The target is the tRNA threonylcarbamoyladenosine biosynthesis protein TsaE from a Marinimicrobia bacterium.

Target sequence: MVEVVSKSAEDTKKLGKAIGEKLHGGEVVVLIGELGTGKTTMIKGICEGLGVSDPVESPTFTLINEYRGKVPVYHVDCYREERLEEWIELGIGEYLYSGSVVLIEWGERLEEILPDDKITIHLFHDFDQEGVRYIQIDGIELSKNELRFLEE

Starting minibinder sequence: SIRKEIARLLRDAIVYSTRNIDYLRRLLRRTDGDSEYAEAIKASIEVFKYFKEKFEEELRKVNKAQ

Predicted structure:
């Protein structure tokens, strides 16, 4: 598995944009990382790649935000509500199978109901460099050309 | 540095644990839920969850070491 090194929030957002440009509708993207690793920054990038012009902010309190891009985009945050049964009662399954794009912060908490072909993004801090993030992506392939902006 | 290598190994171990949990959940869905085999799969999932948590704890220690 290839590990991407992001040197800044801008790099993280550009990586997100590259991912978002490859999405067509029906994808589920799960972002896994500790608080402050850049999950929302990545989601802002993904939304930009999907053509979203709405303000993108963490739905920590609203649980789910909806944006309109080239397809509907749902932005879910599982930080505050950990229990799977509560998410099922909110109807998360309808979003997961709706032909929209679903972006889930802390989505490992929903792993029992996530589709097999989900995209998973792990984000990690660096121990010395505050702006640096290590990012590992599963379920989608990015070419060297799509990642060239990370050189230099 | 040794510290950078340990941190990289822990990141890889966390991601590997996530992949194995995902694989085991897919396998469980294809298995008779009343079988001893299904119970072994469930137990294996819990083992990977335990180690994933331990790897995350160790990574936090490595990130905070002075």
């Amino acid at each position: 598995m290839v590990e991407v090194v992001s040197k800044s929030a801008e790099d993280t957002k550009k990586l997100g944009k590259a991912i978002g440009e490859k999405l067509h509708g029906g994808e589920v993207v799960v972002l896994i990382g500790e608080l402050g690793t850049g999950k929302t920054t990545m989601i802002k990038g993904i939304c930009e790649g999907l053509g979203v012009s709405d303000p993108v902010e963490s739905p920590t309190f609203t649980l789910i935000n909806e944006y309109r891009g080239k397809v509907p985009v749902y932005h879910v945050d599982c930080y505050r509500e950990e229990r799977l049964e509560e998410w099922i009662e909110l109807g998360i399954g309808e979003y997961l199978y709706s032909g929209s794009v679903v972006l889930i912060e802390w989505g490992e908490r929903l792993e029992e109901i996530l589709p097999d072909d989900k995209i998973t993004i792990h984000l990690f801090h660096d121990f010395d460099q505050e702006g640096v993030r290590y990012i590992q992506i599963d379920g989608i392939e990015l070419s060297k050309n799509e990642l060239r902006f990370l050189e230099e | 540095s040794i510290r950078k290598e340990i941190a990289r190994l822990l990141r890889d171990a966390i991601v590997y644990s996530t992949r194995n949990i995902d694989y085991l959940r897919r396998l469980l869905r294809r298995t008779d839920g009343d079988s001893e085999y299904a119970e072994a799969i469930k137990a294996s999932i819990e083992v990977f969850k335990y180690f994933k948590e331990k790897f995350e704890e160790e990574l936090r220690k490595v990130n905070k070491a002075q």

All structures and outcomes here are computed predictions, and no binding has been measured.

## Design 1: positions 15, 19 and 63

The first design changes the binder's valine 15 to serine, arginine 19 to glutamine and asparagine 63 to leucine. Together the swaps are predicted to be strongly deleterious. In the starting binder, Val15 rests against the target's His122, Phe124 and Gln136, Arg19 touches Met1 and forms a salt bridge with Asp138, and Asn63 lies against Phe127. The variant cannot be placed reliably, so its contacts are unknown. Lost nonpolar surface and lost charge are both plausible causes. The starting binder remains the incumbent, the best design so far.

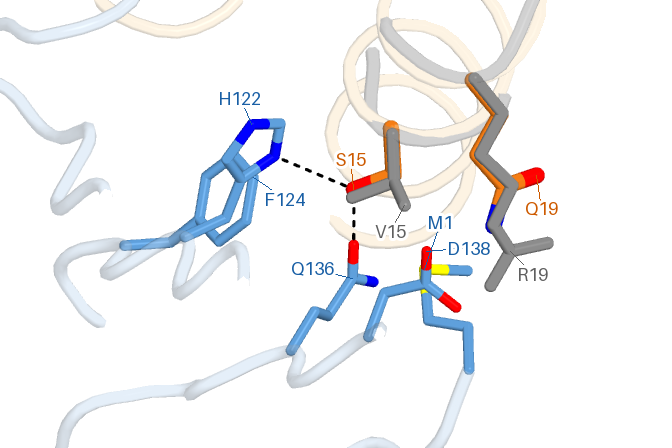
Valine 15 to serine and arginine 19 to glutamine near the target's His122, Phe124 and Asp138, with old side chains gray, new ones orange and target residues blue. These views use one predicted model apiece and draw its polar contacts as dashes; the text follows the consensus of the predictions, so the two can differ.

## Design 2: positions 8, 11 and 14

Here arginine 8 goes to glutamine, arginine 11 to isoleucine and isoleucine 14 to threonine, a combination predicted to be highly deleterious. Both arginines pair with the target's Glu3 in the incumbent. The binder's Arg11 also lies against the target's Phe124 and Tyr134, and its Ile14 against Phe124. Again no trustworthy complex emerges, perhaps because the swaps remove charge and weaken the cover over an aromatic patch at once.

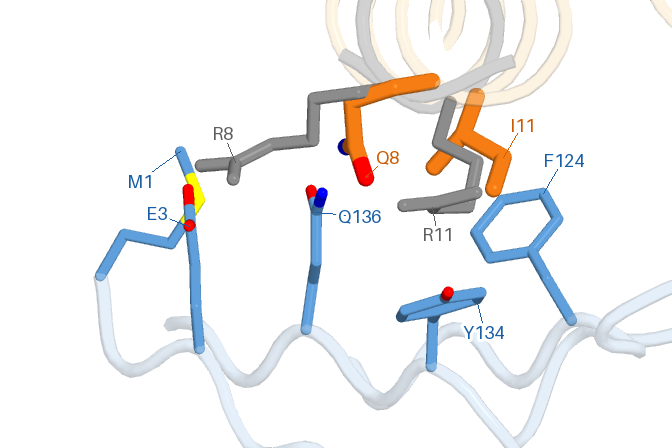
Arginine 11 to isoleucine and arginine 8 to glutamine, with the target's Glu3, Phe124 and Tyr134.

## Design 3: positions 3, 11 and 21

Changing arginine 3 to lysine, arginine 11 to lysine and isoleucine 21 to proline is predicted to be severely deleterious. The binder's Arg3 normally leans on the target's Phe127, while its Ile21 only grazes Glu111. The variant's placement is too uncertain to interpret. Lysine keeps the charge but lacks arginine's flat guanidinium group, and proline disrupts a helix's backbone hydrogen bonding, so either kind of change could be responsible.

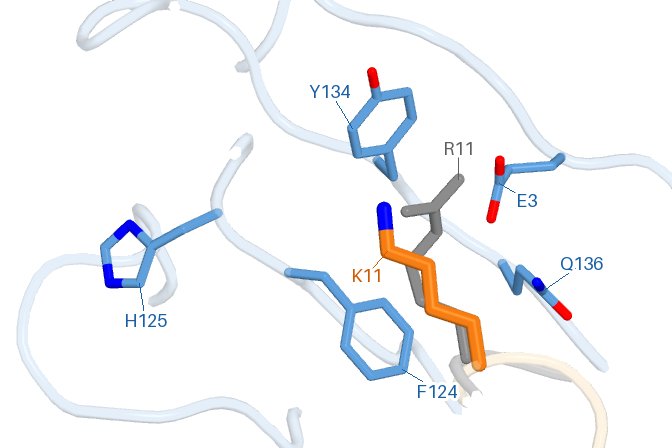
Arginine 11 to lysine, with the variant laid onto the earlier design's pose beside the target's Glu3, Phe124 and Tyr134.

## Design 4: position 21

On its own, isoleucine 21 to valine is predicted to be beneficial. The swap trims one carbon from a side chain in the binder's first helix. Old and new residues alike only brush the target's Glu111, so the contacts do not explain the gain. This design becomes the incumbent.

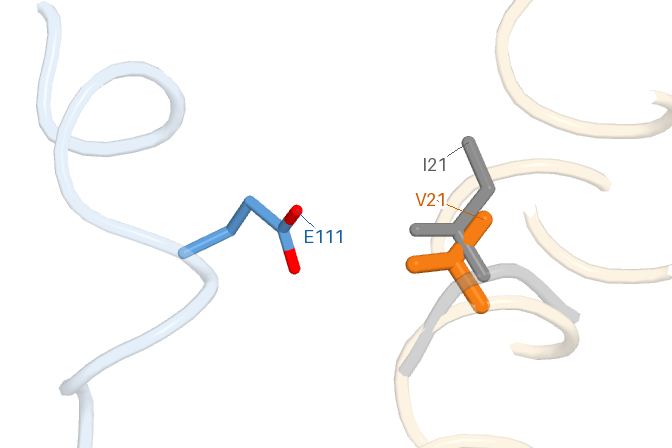
Isoleucine 21 to valine beside the target's Glu111.

## Design 5: position 25

The swap of arginine 25 to isoleucine is predicted to be neutral. Arginine forms salt bridges with the target's Glu111 and Glu112, whereas isoleucine simply rests against Glu111. Meanwhile, the binder's Arg29 gains hydrogen bonds to the target backbone at Glu112 and Leu114, which may offset the lost charge pairing. The incumbent keeps Arg25.

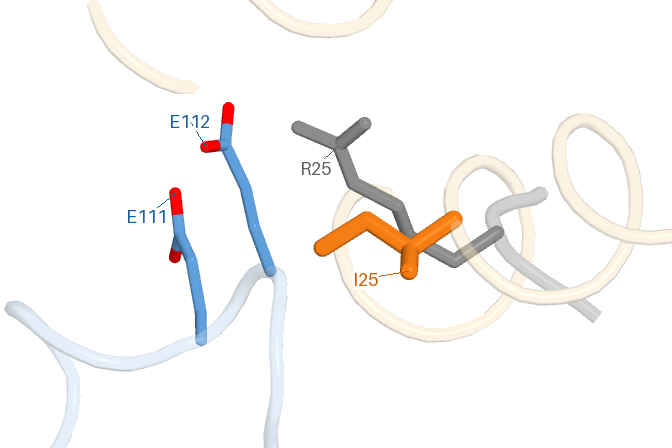
Arginine 25 to isoleucine, with the target's Glu111 and Glu112.

## Design 6: positions 8, 25 and 29

Arginine 8 to lysine, arginine 25 to lysine and arginine 29 to lysine are jointly predicted to be strongly deleterious. The binder shifts on the target. Its Lys8 still touches the target's Glu3, but lacks arginine's salt bridge there and its hydrogen bond to the Met1 backbone. Lys25 likewise touches the target's Glu111 without pairing with it or Glu112, and only Lys29 keeps its bridge, to Asp116. Net charge is unchanged, which suggests that reach and hydrogen-bonding geometry also matter.

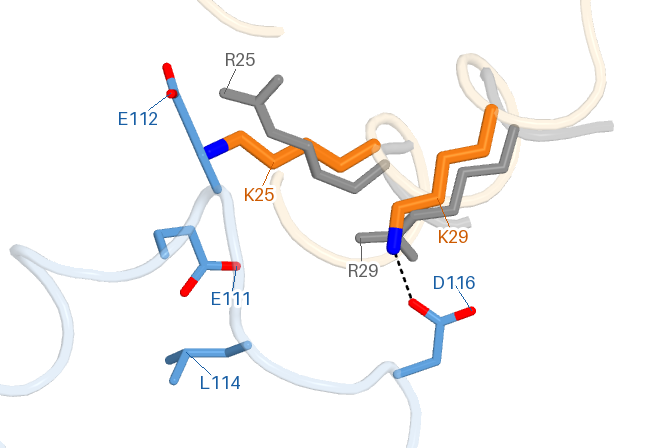
Arginine 25 to lysine and arginine 29 to lysine near the target's Glu111, Glu112 and Asp116.

## Design 7: positions 8, 15 and 21

The next design takes arginine 8 to leucine, valine 15 to isoleucine and valine 21 to asparagine, and is predicted to be deleterious. Leu8 loses arginine's hold on the target's Met1 and Glu3. Ile15 keeps the target's His122, Phe124 and Gln136 but loses Met1, and Asn21 stays at the fringe. The binder's Arg11 and Asp12 also lose their polar links to the target's Glu3 and Gln136. A loosening of this network may explain the result, though no single swap can be blamed.

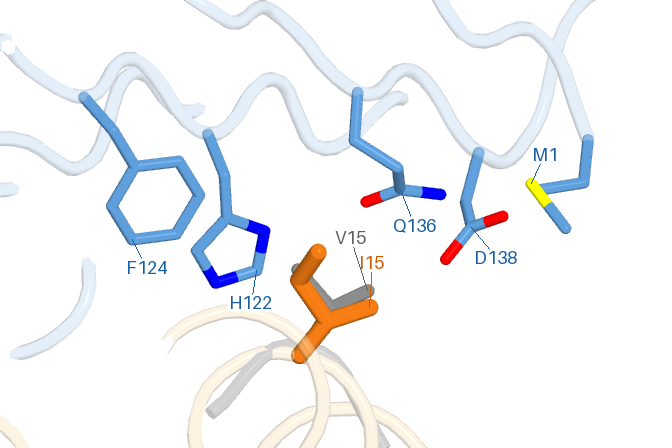
Valine 15 to isoleucine among the target's Met1, His122, Phe124 and Gln136.

## Design 8: position 29

A large deleterious effect is predicted for arginine 29 to tyrosine. The salt bridge with the target's Asp116 gives way to ring packing against Glu112 and Ile113. Farther along the helix, the binder's Arg3 and Lys4 leave the target's Phe127, and its Thr18 loses a hydrogen bond to His122. Seating the bulky ring seems to displace the helix, so a local contact is gained at the expense of distant ones.

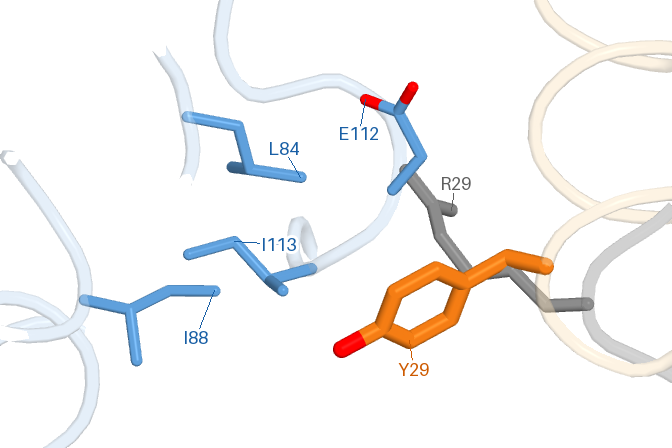
Arginine 29 to tyrosine near the target's Glu112 and Ile113, with the old binder laid onto the new pose.

## Design 9: position 3

With arginine 3 to tyrosine, the predicted effect is deleterious. An aromatic residue might seem a natural partner for the target's Phe127, but Tyr3 makes no lasting contact, and the binder's neighboring Lys4 loses the ring too. A long, flexible, positive side chain probably suits this loop better, since the target's Asp126 and Asp128 flank the phenylalanine.

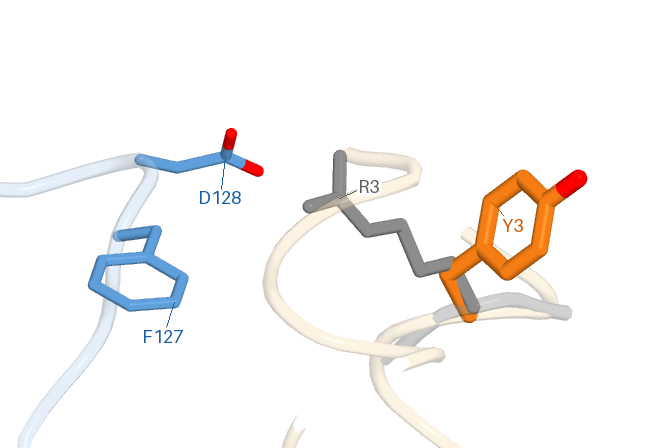
Arginine 3 to tyrosine, with the target's Phe127 and Asp128.

## Design 10: positions 3, 22 and 62

Arginine 3 to lysine, aspartate 22 to asparagine and valine 62 to alanine together are predicted to be highly deleterious. Lys3 preserves the packing against the target's Phe127, while Ala62 gives up a marginal contact with that ring. Uncharged Asn22 cannot maintain aspartate's salt bridge to the target's Lys118, and the bridges from the binder's Arg25 and Lys49 to the Glu111 and Glu112 patch also vanish. The lost charge pairs are a plausible cause, but the swap at 22 is not tested alone.

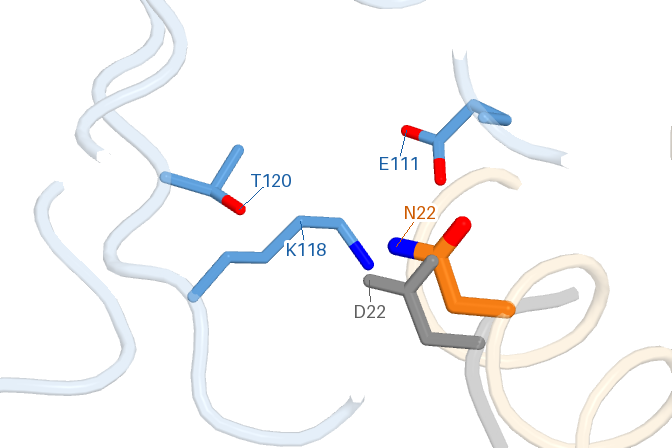
Aspartate 22 to asparagine near the target's Glu111 and Lys118.

## Design 11: positions 4, 26 and 52

This design changes lysine 4 to arginine, arginine 26 to lysine and lysine 52 to arginine, and the set is predicted to be beneficial. Where Lys4 only lies against the target's Phe127, Arg4 adds a salt bridge to Asp126 and a hydrogen bond to Tyr134. Lys26 touches the target's Asp116 as arginine does.

On the second helix, Lys52 scarcely reaches the target, but Arg52 pairs with its Glu111. The binder's Arg25 and Lys49 lose their bridges to that acidic patch. The reach of the new arginines may outweigh these losses, although the credit cannot be divided. All three swaps pass into the new incumbent.

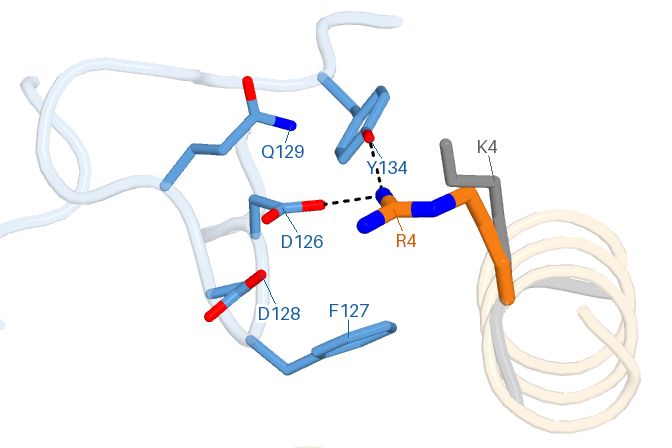
Lysine 4 to arginine beside the target's Asp126, Phe127 and Tyr134.

## Design 12: position 16

Tyrosine 16 to phenylalanine is predicted to be neutral. Neither ring holds a consistent contact with the target in this comparison, so removing the hydroxyl appears to cost nothing at the interface. Tyr16 stays.

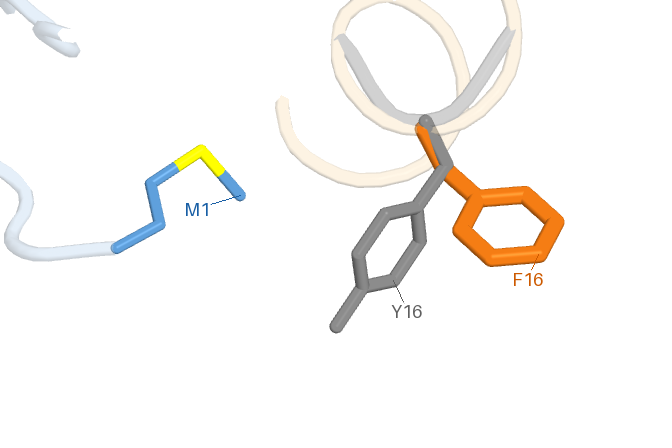
Tyrosine 16 to phenylalanine near the target's Met1.

## Design 13: position 25

Arginine 25 to isoleucine returns on the current incumbent, and this time it is predicted to be beneficial. Arg25 now lies against the target's Glu111 and Glu112 without forming salt bridges, and isoleucine preserves that packing. The binder's Arg29 gains a hydrogen bond to the backbone of the target's Glu112, and its Asp12 comes to rest on Met1.

The contrast with design 5 suggests that context decides the value of this swap. With the binder's Arg52 now pairing with Glu111, isoleucine has no salt bridge to forfeit. Ile25 joins the incumbent.

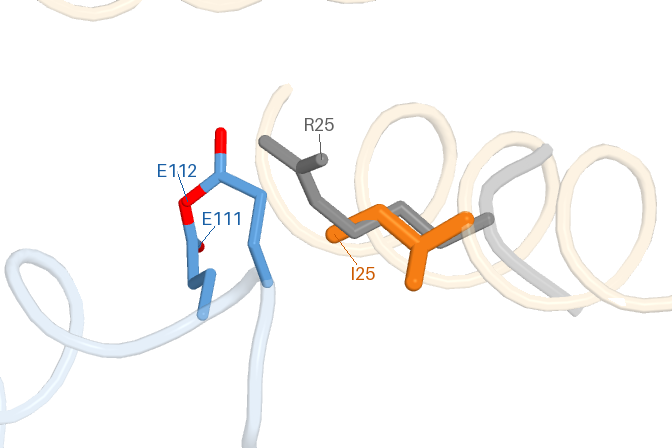
Arginine 25 to isoleucine against the target's Glu111 and Glu112.

## Design 14: position 49

The charge reversal lysine 49 to glutamate is predicted to be deleterious. In the incumbent, Lys49 reaches from the second helix to pair with the target's Glu112. Glu49 instead puts a negative charge near the target's Glu111, and the binder's Arg52 loses its packing on Glu108. Trading attraction for repulsion is the likely cause.

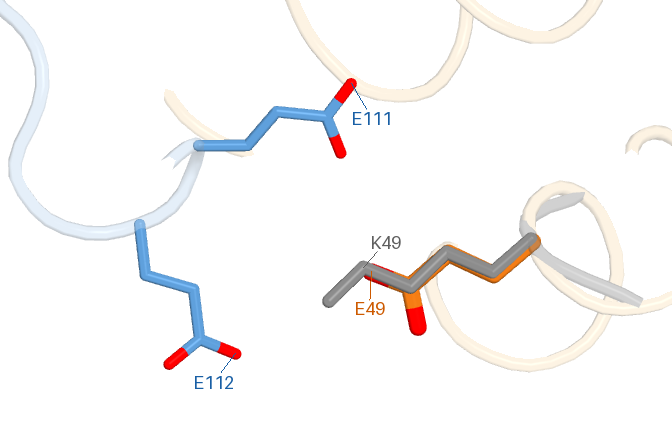
Lysine 49 to glutamate, with the target's Glu111 and Glu112.

## Design 15: position 12

Lengthening aspartate 12 to glutamate is predicted to be neutral. Asp12 touches the target's Met1 and hydrogen bonds to Gln136, but also sits close to the like-charged Glu3. Glu12 keeps none of these contacts, so the lost attraction and the relieved repulsion may cancel. The incumbent retains Asp12.

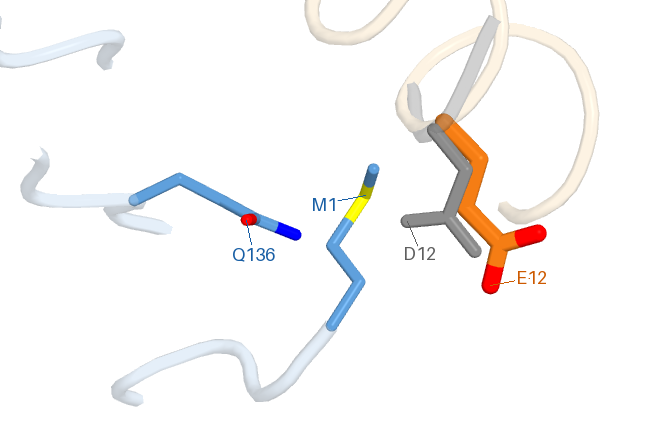
Aspartate 12 to glutamate near the target's Met1 and Gln136.

## Design 16: position 59

The predicted effect of leucine 59 to alanine is neutral. Alanine is too short to reach the target's Phe124 as leucine does, while the binder's Ala7 gains a contact with Phe127. Leu59 may be dispensable because the first helix already covers Phe124. The swap is not carried forward.

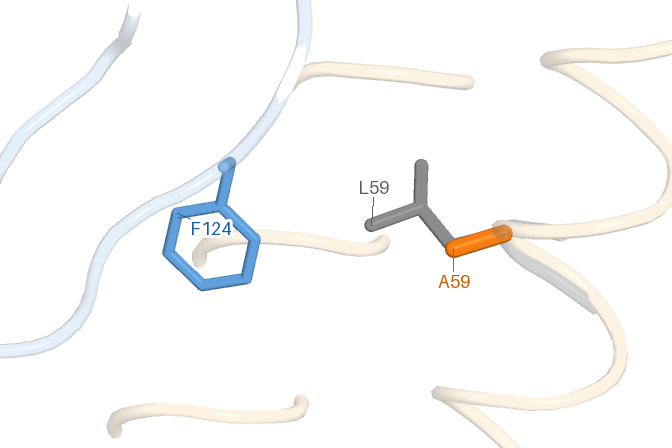
Leucine 59 to alanine beside the target's Phe124.

## Design 17: positions 16, 26 and 52

Tyrosine 16 to leucine, lysine 26 to proline and arginine 52 to glutamate are together predicted to be severely deleterious. Leu16 touches the target's Met1, as Tyr16 does in this incumbent, and Pro26 still meets Asp116. Glu52, however, loses arginine's packing on the target's Glu108 and its bridge to Glu111. An acid facing an acidic patch and a proline within a helix could each do harm.

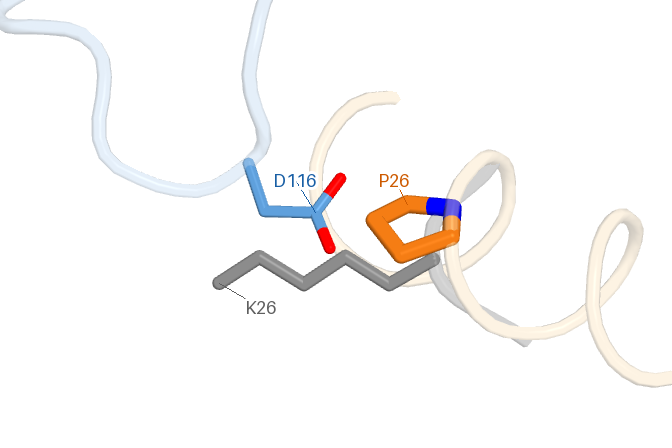
Lysine 26 to proline next to the target's Asp116.

## What the target favors

The best binder overall is design 13, which carries lysine 4 to arginine, isoleucine 21 to valine, arginine 25 to isoleucine, arginine 26 to lysine and lysine 52 to arginine. It is predicted to be far better than the start, and its interface is modelled with confidence.

Final sequence: SIRREIARLLRDAIVYSTRNVDYLIKLLRRTDGDSEYAEAIKASIEVFKYFREKFEEELRKVNKAQ

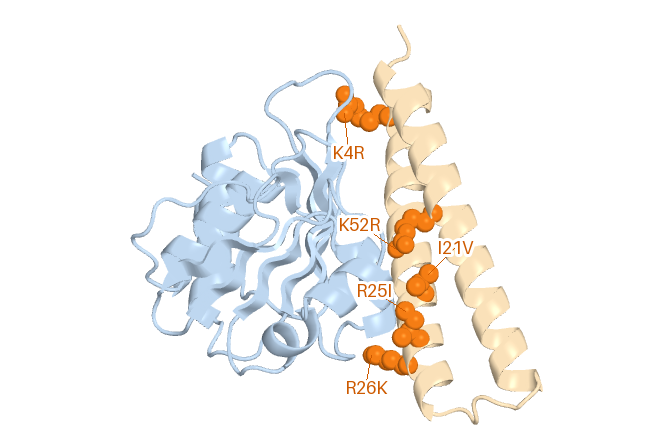
The final complex, with the target pale blue, the binder pale orange and side chains that differ from the start as orange spheres.

The predictions favor a first helix that covers the target's strand residues His122, Phe124 and Tyr134. The binder's nonpolar Ile14 and Val15, hydrogen-bonding Thr18 and long Arg11 provide that cover, although none is tested singly. Arginines at binder positions 3 and 4 suit the acidic loop around the target's Phe127.

Around this center, the favored designs match charges. The binder's Arg11, Arg19, Arg29, Lys49, Arg52 and Arg60 pair with the target's Glu3, Asp138, Asp116, Glu112, Glu111 and Glu34, respectively, and its Asp22 pairs with the target's Lys118. Binder position 21 does better with valine than isoleucine, and position 25 favors isoleucine once the swaps at 4, 26 and 52 are present. Positions 12, 16 and 59 tolerate the single swaps tried.

The predictions disfavor tyrosine at binder position 3 or 29 and glutamate at 49. With less certainty, because these swaps come only in groups, they also argue against helix prolines, an acid at 52, removing the charge at 22, and treating lysine as a general substitute for arginine.